A minibinder and its variants against an archaeal AsnC-type protein

The starting design was a 69-residue minibinder built of β-strands. It laid its first strand alongside a strand of the target, an HTH asnC-type domain-containing protein from a Candidatus Bathyarchaeota archaeon, and rested several side chains against a nearby target helix.

The target sequence, possibly one domain of the protein: MAESVKLDETDIQILEILQENCKLNFTQIGNELGIPESTIRYRIERLEKRRIINGYVALINPRKVGLTITAIMMIKINPQMIKEISPKLASFKELRHLFRSTGQYDMISVVNARDIGHLNDVMGEIKQIEGIHELIVEVATELVKVDPKFSLR

The starting binder: DDNDIIIKIEDDVPEDKLKPGSTTTVKVTDDTLTATATGKKDGDDYIFSVTWTKEETGKTVNFFLIIRR

Modelled complex:
């Protein structure tokens, strides 16, 4: 079981830099912080080993790659079938986030699709999963803020 | 086709476009949609019907658009 890890100021500074640009090498980060490269390397490797850093990915603008729709999908399910339903829903590439929730709906997802037709097709496929009781999709008309960076202070 | 897609916008739709059967155009994300007034409302929310068509295939999706004045 992973233990809670207390992060010191150097760890936080490294994480802040990496959230802005993870293509910097250890030497570049060290130069920015006034810290030796070997210390940066050790700290980052430790953050990875402890799963504080889970990985590195490119951030893509979905509109520029033809994904014009962002929507919220709200799902009621037969709760006795959660173990069957969850992996089936999780297999949809269009569902970028999938949460069990405590509100009116059992699961909530953030969906990206090419257009209304694609969104409708995904909804139709999901509706065929046994145990889906209700499916409501609300399309975002404006993306006011999309920021993957966490506030660490 | 069963109207499970919900789009809600705010727009200053002219009063004459709220009458049943009247059409108006609205922009939603990157699409310009032709919406037909149903004549139904819920408070300040007016219900329009939309047929979206993919130009390349002719595929259609029918849904409701809610416009708050």

Binder Ile6 made backbone hydrogen bonds with target Val137 and Val139, while binder Trp52, Val61 and Phe63 gathered around Ile116 on the target helix. Salt bridges joined binder Asp4, Asp30, Lys54 and Lys59 to target Lys127, Arg63, Asp115 and Asp121, respectively.

Nothing here was measured: the structures were predicted, and every effect on binding was judged from how the modelled interface scored. Each mutant was made from, and compared with, the best design up to that point, called the reference.

The mutant K8R/V61Y was far superior to the start by the score and became the reference. In the binder's sixth strand, Val61 had touched target Ile116 and Asn120; the longer tyrosine lay across Gly117 and Asn120 and hydrogen-bonded to Asp121. A glycine leaves room on a helix surface, which may suit a flat ring. In the first strand, Lys8 had only grazed target Thr141, whereas Arg8 lay against Ile136 and Glu138 and paired its backbone with Val137 and Val139. The binder shifted, bringing its Ile7 onto target Leu119 and Met123. Neither substitution could be credited alone.

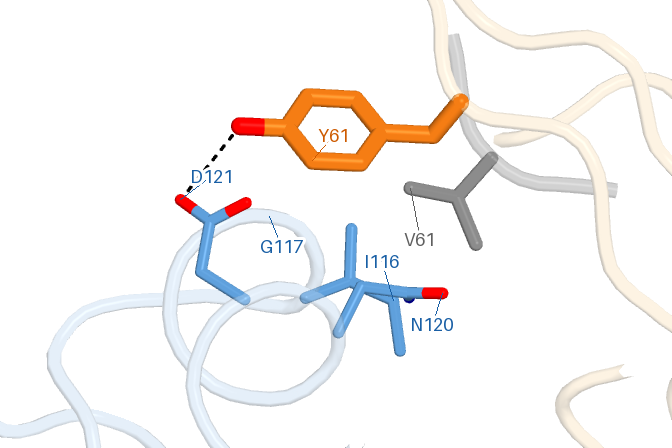
V61Y beside target Ile116, Gly117, Asn120 and Asp121, with the old side chain gray, the new one orange and target residues blue. Dashes in these pictures mark polar contacts in a single prediction; a bond that most other predictions lack is treated as absent in the text.

N3Y/Y61H proved far inferior and was set aside. Binder Asn3, in the N-terminal loop, had brushed target Lys127, and tyrosine there found no lasting partner. His61 still hydrogen-bonded to the target helix at Gly117, Asn120 and Asp121, so the local contacts explained little. Elsewhere, binder Asp4 lost its hydrogen bond to target Lys127, and binder Ile7 left Leu119.

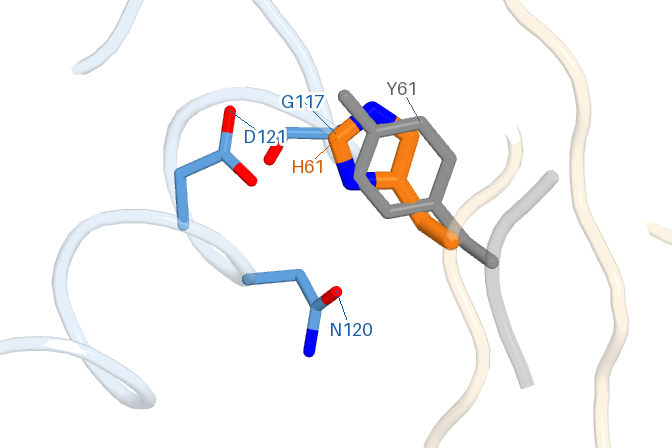
Y61H with target Gly117, Asn120 and Asp121.

D4I/R8Y scored about level with the reference, which was retained. Isoleucine gave up the backbone hydrogen bond between binder Asp4 and target Lys127, and Tyr8 lost the strand pairing of Arg8, merely skimming target Thr141. New hydrogen bonds from binder Asp1 and Asn3 to target Lys127 and Asn120, respectively, may have compensated.

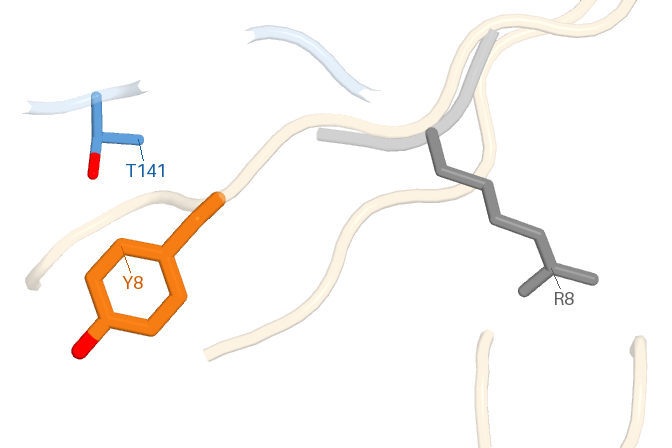
R8Y near target Thr141, with the old binder laid onto the new pose.

By the score, D31V/F63L was far inferior. Asp31, in the binder's third strand, had hydrogen-bonded to the backbone of target Ile116; a valine side chain cannot do this, and it made no stable contact. In the sixth strand, Phe63 had spanned target Ile116 and Asn120, but leucine reached only Ile116. The binder also moved, and either loss could have loosened its modelled hold on the helix.

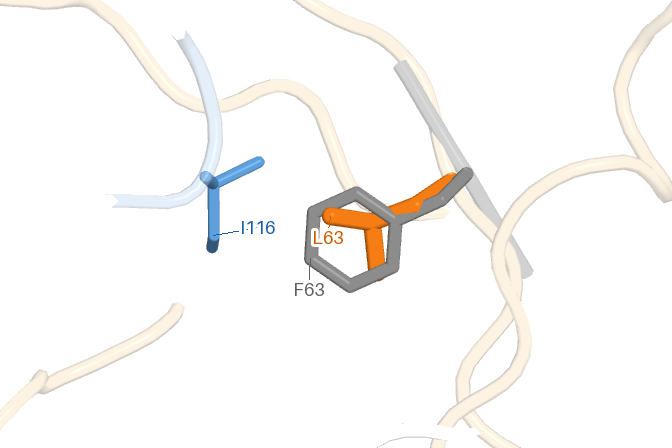
F63L at target Ile116, with the old binder superposed on the new pose.

R8N/V28W also came out far inferior. Binder Asn8 kept neither the strand pairing nor the contacts of arginine with target Ile136 and Glu138. In the second strand, Val28 had touched target Ile116 and Val139, while tryptophan touched Ile69 and Val139. The binder sat differently, perhaps displaced by the bulky indole, although the two effects were not separated.

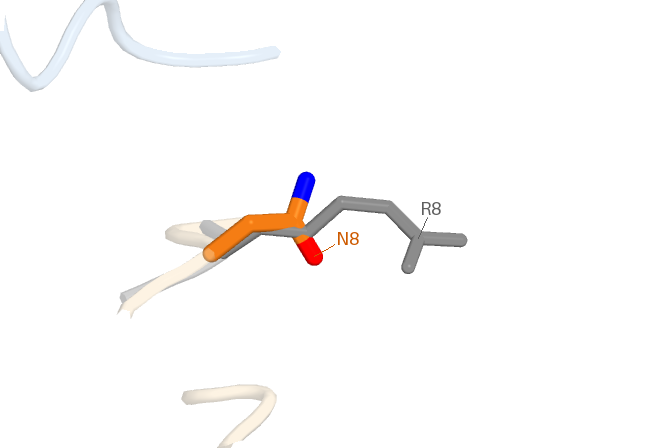
R8N, with the old binder laid onto the new pose and no target residue near enough to draw.

The single substitution I5N was superior by the score and was carried forward. Ile5, in the binder's N-terminal loop, had rested on target Asn120 and Met123. Asparagine kept the Met123 contact and added hydrogen bonds to Lys127 and to both the side chain and backbone of Asn120. An amide can donate and accept hydrogen bonds, which probably suited this partly polar stretch of helix better than a hydrocarbon did.

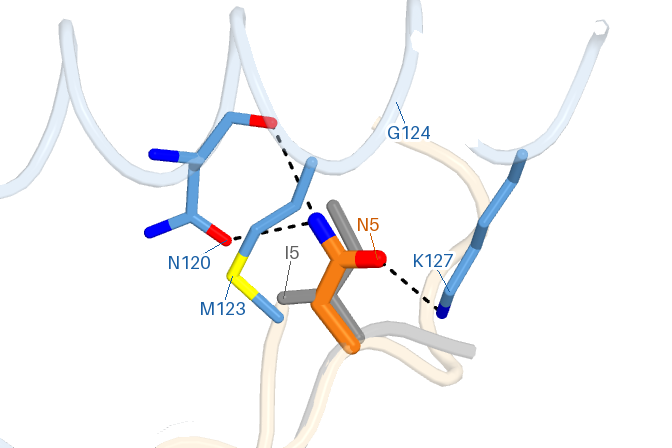
I5N among target Asn120, Met123, Gly124 and Lys127.

With I7S/K54L the design was far inferior to the new reference. The mutant could not be placed reliably on the target, so only the old contacts offered clues. Binder Ile7 had filled a hydrophobic patch formed by target Ile116, Leu119 and Met123, and Lys54, in the fifth strand, had paired with target Asp115. A small, polar serine would cover that patch poorly, and leucine cannot form a salt bridge.

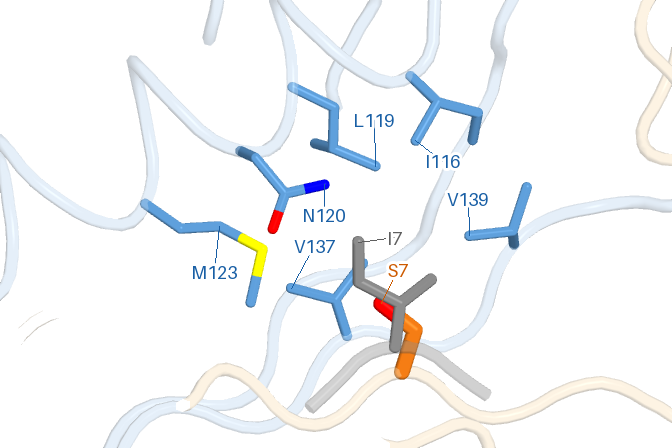
I7S with target Ile116, Leu119, Met123, Val137 and Val139.

E10T/Y61H was inferior to the reference. Glu10, in the binder's first strand, had leaned on target Thr141, which the shorter threonine hardly reached. His61 hydrogen-bonded to target Gly117 and Asn120 but lacked the tyrosine's bond to Asp121. Histidine had now appeared here in two inferior mutants, though each time with another substitution.

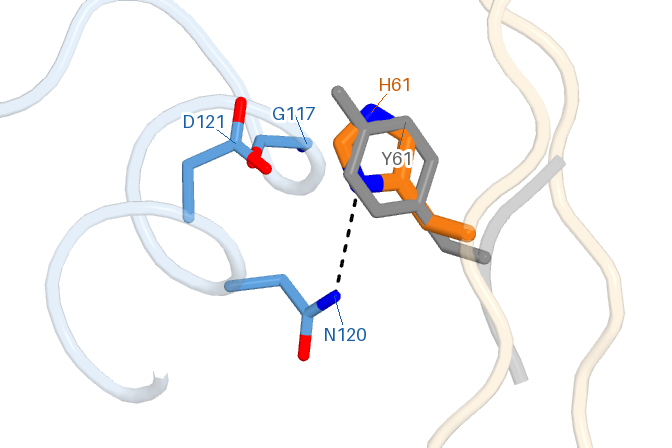
Y61H against target Gly117, Asn120 and Asp121.

The score rated I7E/D31G far inferior, and no dependable binding arrangement emerged. Glutamate at binder position 7 would bring a charge onto target Ile116, Leu119 and Met123, where shedding its water should be costly. Glycine would remove the side chain with which binder Asp31 had met target Asp115 and Ile116. Either could have contributed.

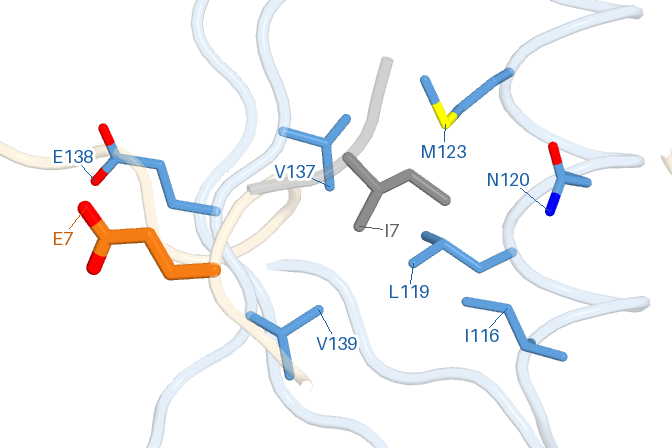
I7E laid onto the earlier pose, near target Ile116, Leu119, Met123 and Val139.

D2E/F63N was likewise far inferior, with its position on the target left uncertain. Binder Asp2 was a loop residue without a steady partner, and glutamate preserved its charge. Suspicion therefore fell on binder position 63, where a small amide replaced the ring that had covered target Ile116 and Asn120.

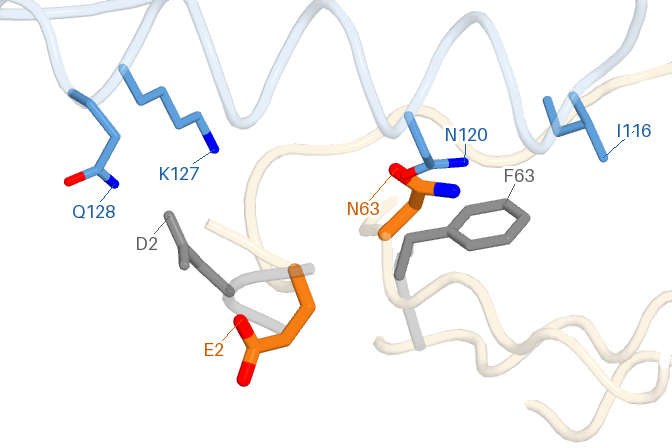
F63N and D2E laid onto the earlier pose, with target Ile116, Asn120, Lys127 and Gln128.

R8M/L33F gave an inferior score. Binder Met8 preserved the strand pairing and the contact with target Glu138, and also touched Ile136. In the third strand, Phe33 pressed on target Ile116, which leucine had scarcely reached. Nearby, however, binder Asp31 lost its hydrogen bond to the Ile116 backbone and binder Asp30 left target Thr68, suggesting that the larger ring disturbed its neighbors.

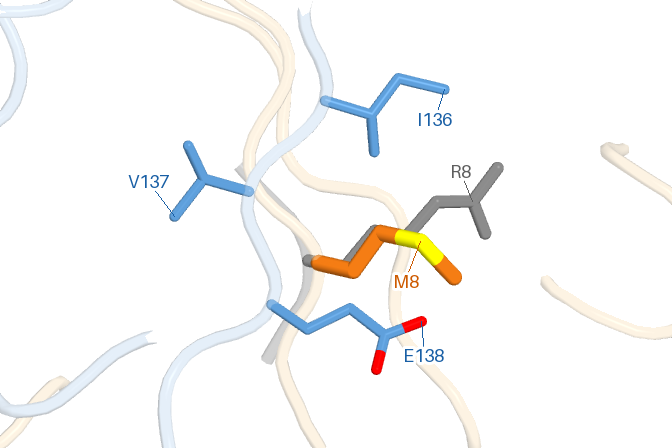
R8M beside target Ile136, Val137 and Glu138.

The mutant N5Y/R8L ranked far inferior. Binder Leu8 reproduced the backbone pairing of arginine and its contact with target Glu138. Tyr5 lay along target Met123, Gly124 and Lys127 but made none of the asparagine's hydrogen bonds, and binder Ile7 slipped off target Leu119. The contacts thus pointed toward position 5 without proving it responsible.

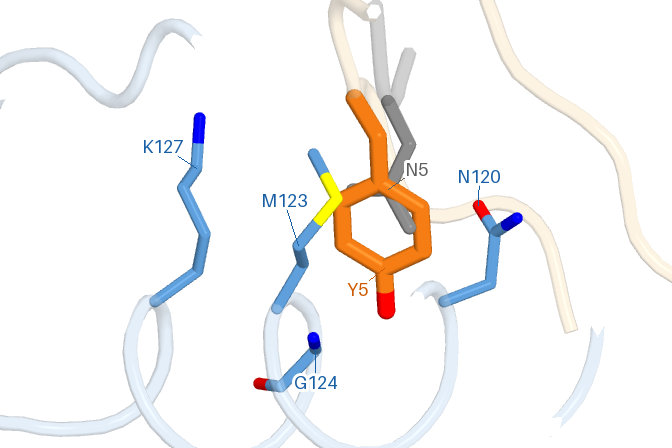
N5Y with target Asn120, Met123, Gly124 and Lys127.

N5W/E10Y, too, was far inferior by the score. Binder Trp5 made only glancing contact with target Met123 and Leu135, forfeiting the hydrogen bonds to Asn120 and Lys127, while Tyr10 lost touch with target Thr141. Between them, binder Ile7 and Ile9 parted from target Leu119 and Val139, as though large rings at either end had unseated the strand.

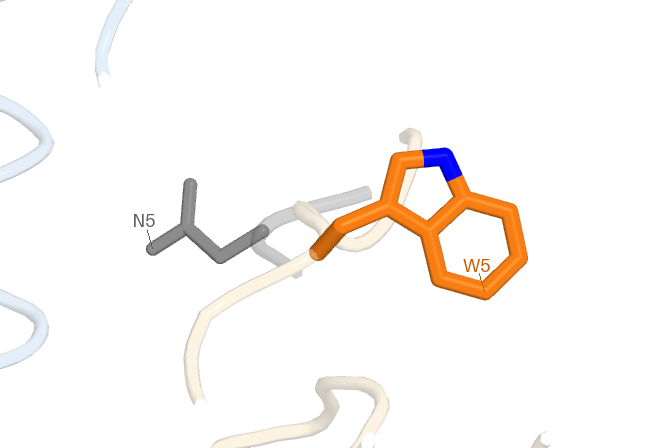
N5W, with the old binder superposed on the new pose and no target residue close enough to appear.

D4P/T29G was superior and became the reference. Binder Pro4 exchanged the aspartate's salt bridge with target Lys127 for a backbone hydrogen bond, and binder Asn3 now engaged that lysine too. Gly29, in a loop, gave up the threonine's hydrogen bond to target Thr68 and most of its packing, but neighboring Val28 gained target Ile69. Proline may have stiffened one loop while glycine relaxed the other; their separate contributions were unknown.

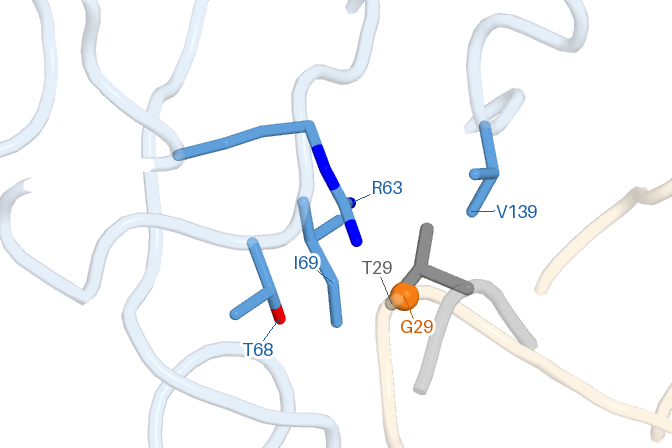
T29G near target Arg63, Thr68, Ile69 and Val139.

I6T/D30N left the score essentially unchanged and was not adopted. Binder position 6, in the first strand, only brushed target Met123 and Val137 with either side chain. Binder Asn30 stayed against target Thr68 but lost the salt bridge to Arg63, which suggested that this ion pair contributed little.

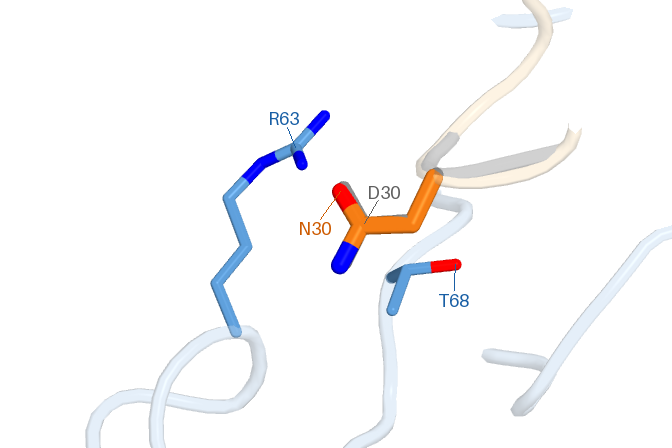
D30N with target Arg63 and Thr68.

D30F alone was also about equivalent to the reference, which stayed in place. The ring lay against target Arg63 and Thr68, replacing the salt bridge with packing. This binder loop position evidently did not require a negative charge, perhaps because an ion pair open to water gains little.

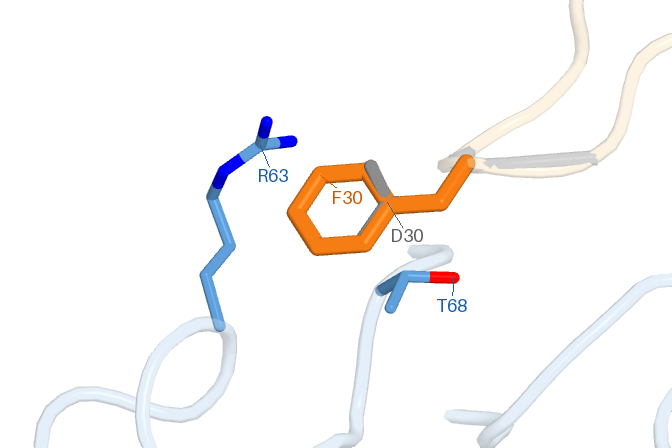
D30F beside target Arg63 and Thr68.

For N5I/L33Y the score was inferior. Restoring binder Ile5 retained contact with target Asn120, Met123 and Lys127 but removed the amide's hydrogen bonds, in keeping with the earlier advantage of asparagine. Binder Tyr33 touched target Ile116 as leucine had. As with Phe33, though, binder Asp31 lost its bond to the Ile116 backbone, so both substitutions may have carried a cost.

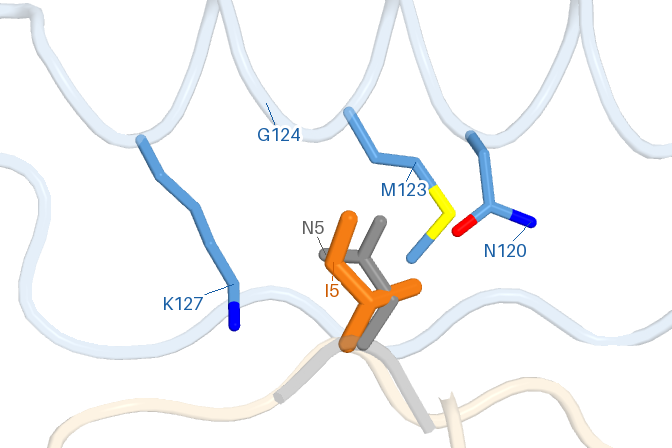
N5I among target Asn120, Met123, Gly124 and Lys127.

F63V by itself was far inferior. Binder Val63 still touched target Asn120 but no longer reached Ile116, and binder Asn3 and Pro4 lost their backbone hydrogen bonds to target Lys127. Since valine is also hydrophobic, the reach and broad face of phenylalanine were probably what mattered.

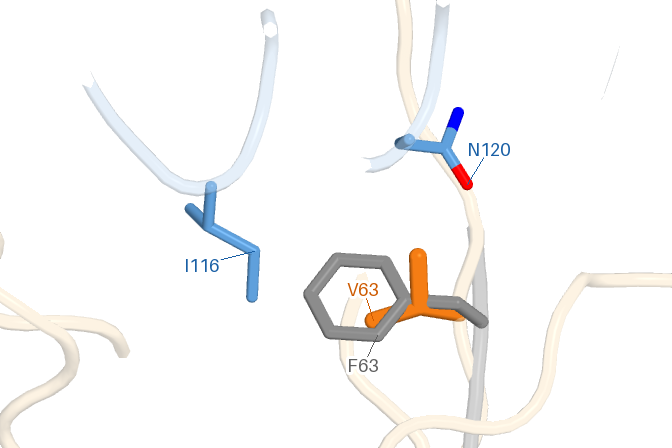
F63V at target Ile116 and Asn120.

P4D/F63N was far inferior by the score. Binder Asp4 kept the backbone hydrogen bond to target Lys127, although neighboring Asn3 let go of that residue. Binder Asn63 hydrogen-bonded to target Asn120 but abandoned Ile116, and binder Ile7 left target Leu119. A polar bond apparently could not replace the ring's packing, consistent with the other mutants at position 63.

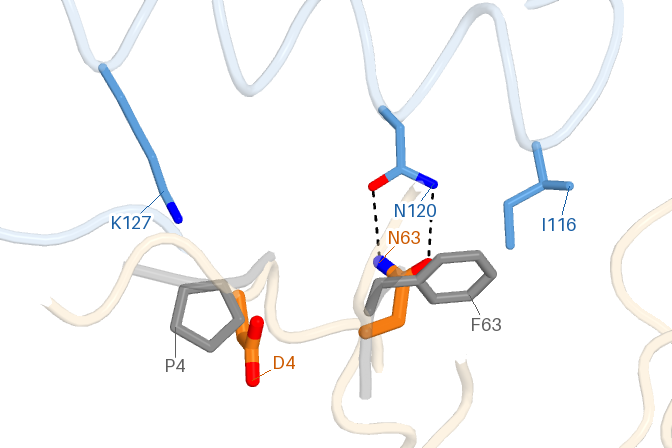
F63N and P4D with target Ile116, Asn120 and Lys127.

The best design overall carried D4P/I5N/K8R/T29G/V61Y. It was far superior to the start by the score, and its interface was predicted with confidence.

Its sequence: DDNPNIIRIEDDVPEDKLKPGSTTTVKVGDDTLTATATGKKDGDDYIFSVTWTKEETGKTYNFFLIIRR

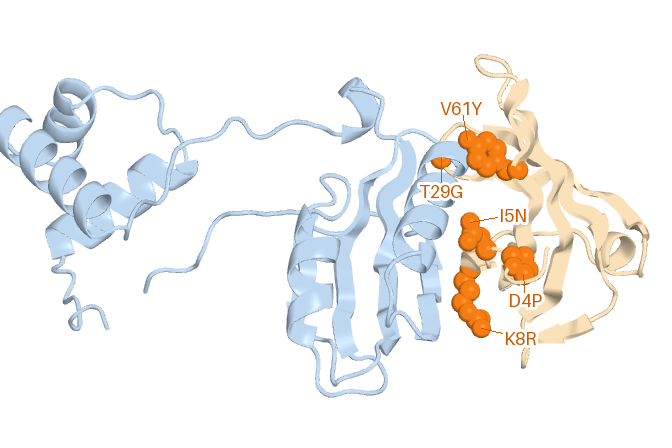
The whole final complex, with the target pale blue, the binder pale orange and side chains that differ from the start as orange spheres.

The predictions favored a binder that paired its backbone with target Val137 and Val139 while covering the helix from Ile116 to Lys127. Binder Arg8 supplied the pairing, which methionine and leucine also preserved, albeit in inferior mutants. The clearest side-chain preferences, each isolated by a single substitution, were for phenylalanine at binder position 63, over target Ile116 and Asn120, and a small amide at position 5, bonding to target Asn120 and Lys127. Paired substitutions suggested a hydrophobic residue at binder position 7 against target Leu119 and Met123, tyrosine at 61 over target Gly117 and Asp121, and aspartate at 31 by the target Ile116 backbone, with proline at 4 and glycine at 29 favored together.

Binder position 30 tolerated acidic, amide and aromatic side chains. The predictions disfavored smaller residues at 63 and, on the less direct evidence of double mutants, polar or charged residues at 7, histidine at 61, and bulky rings at 5, 28 or 33.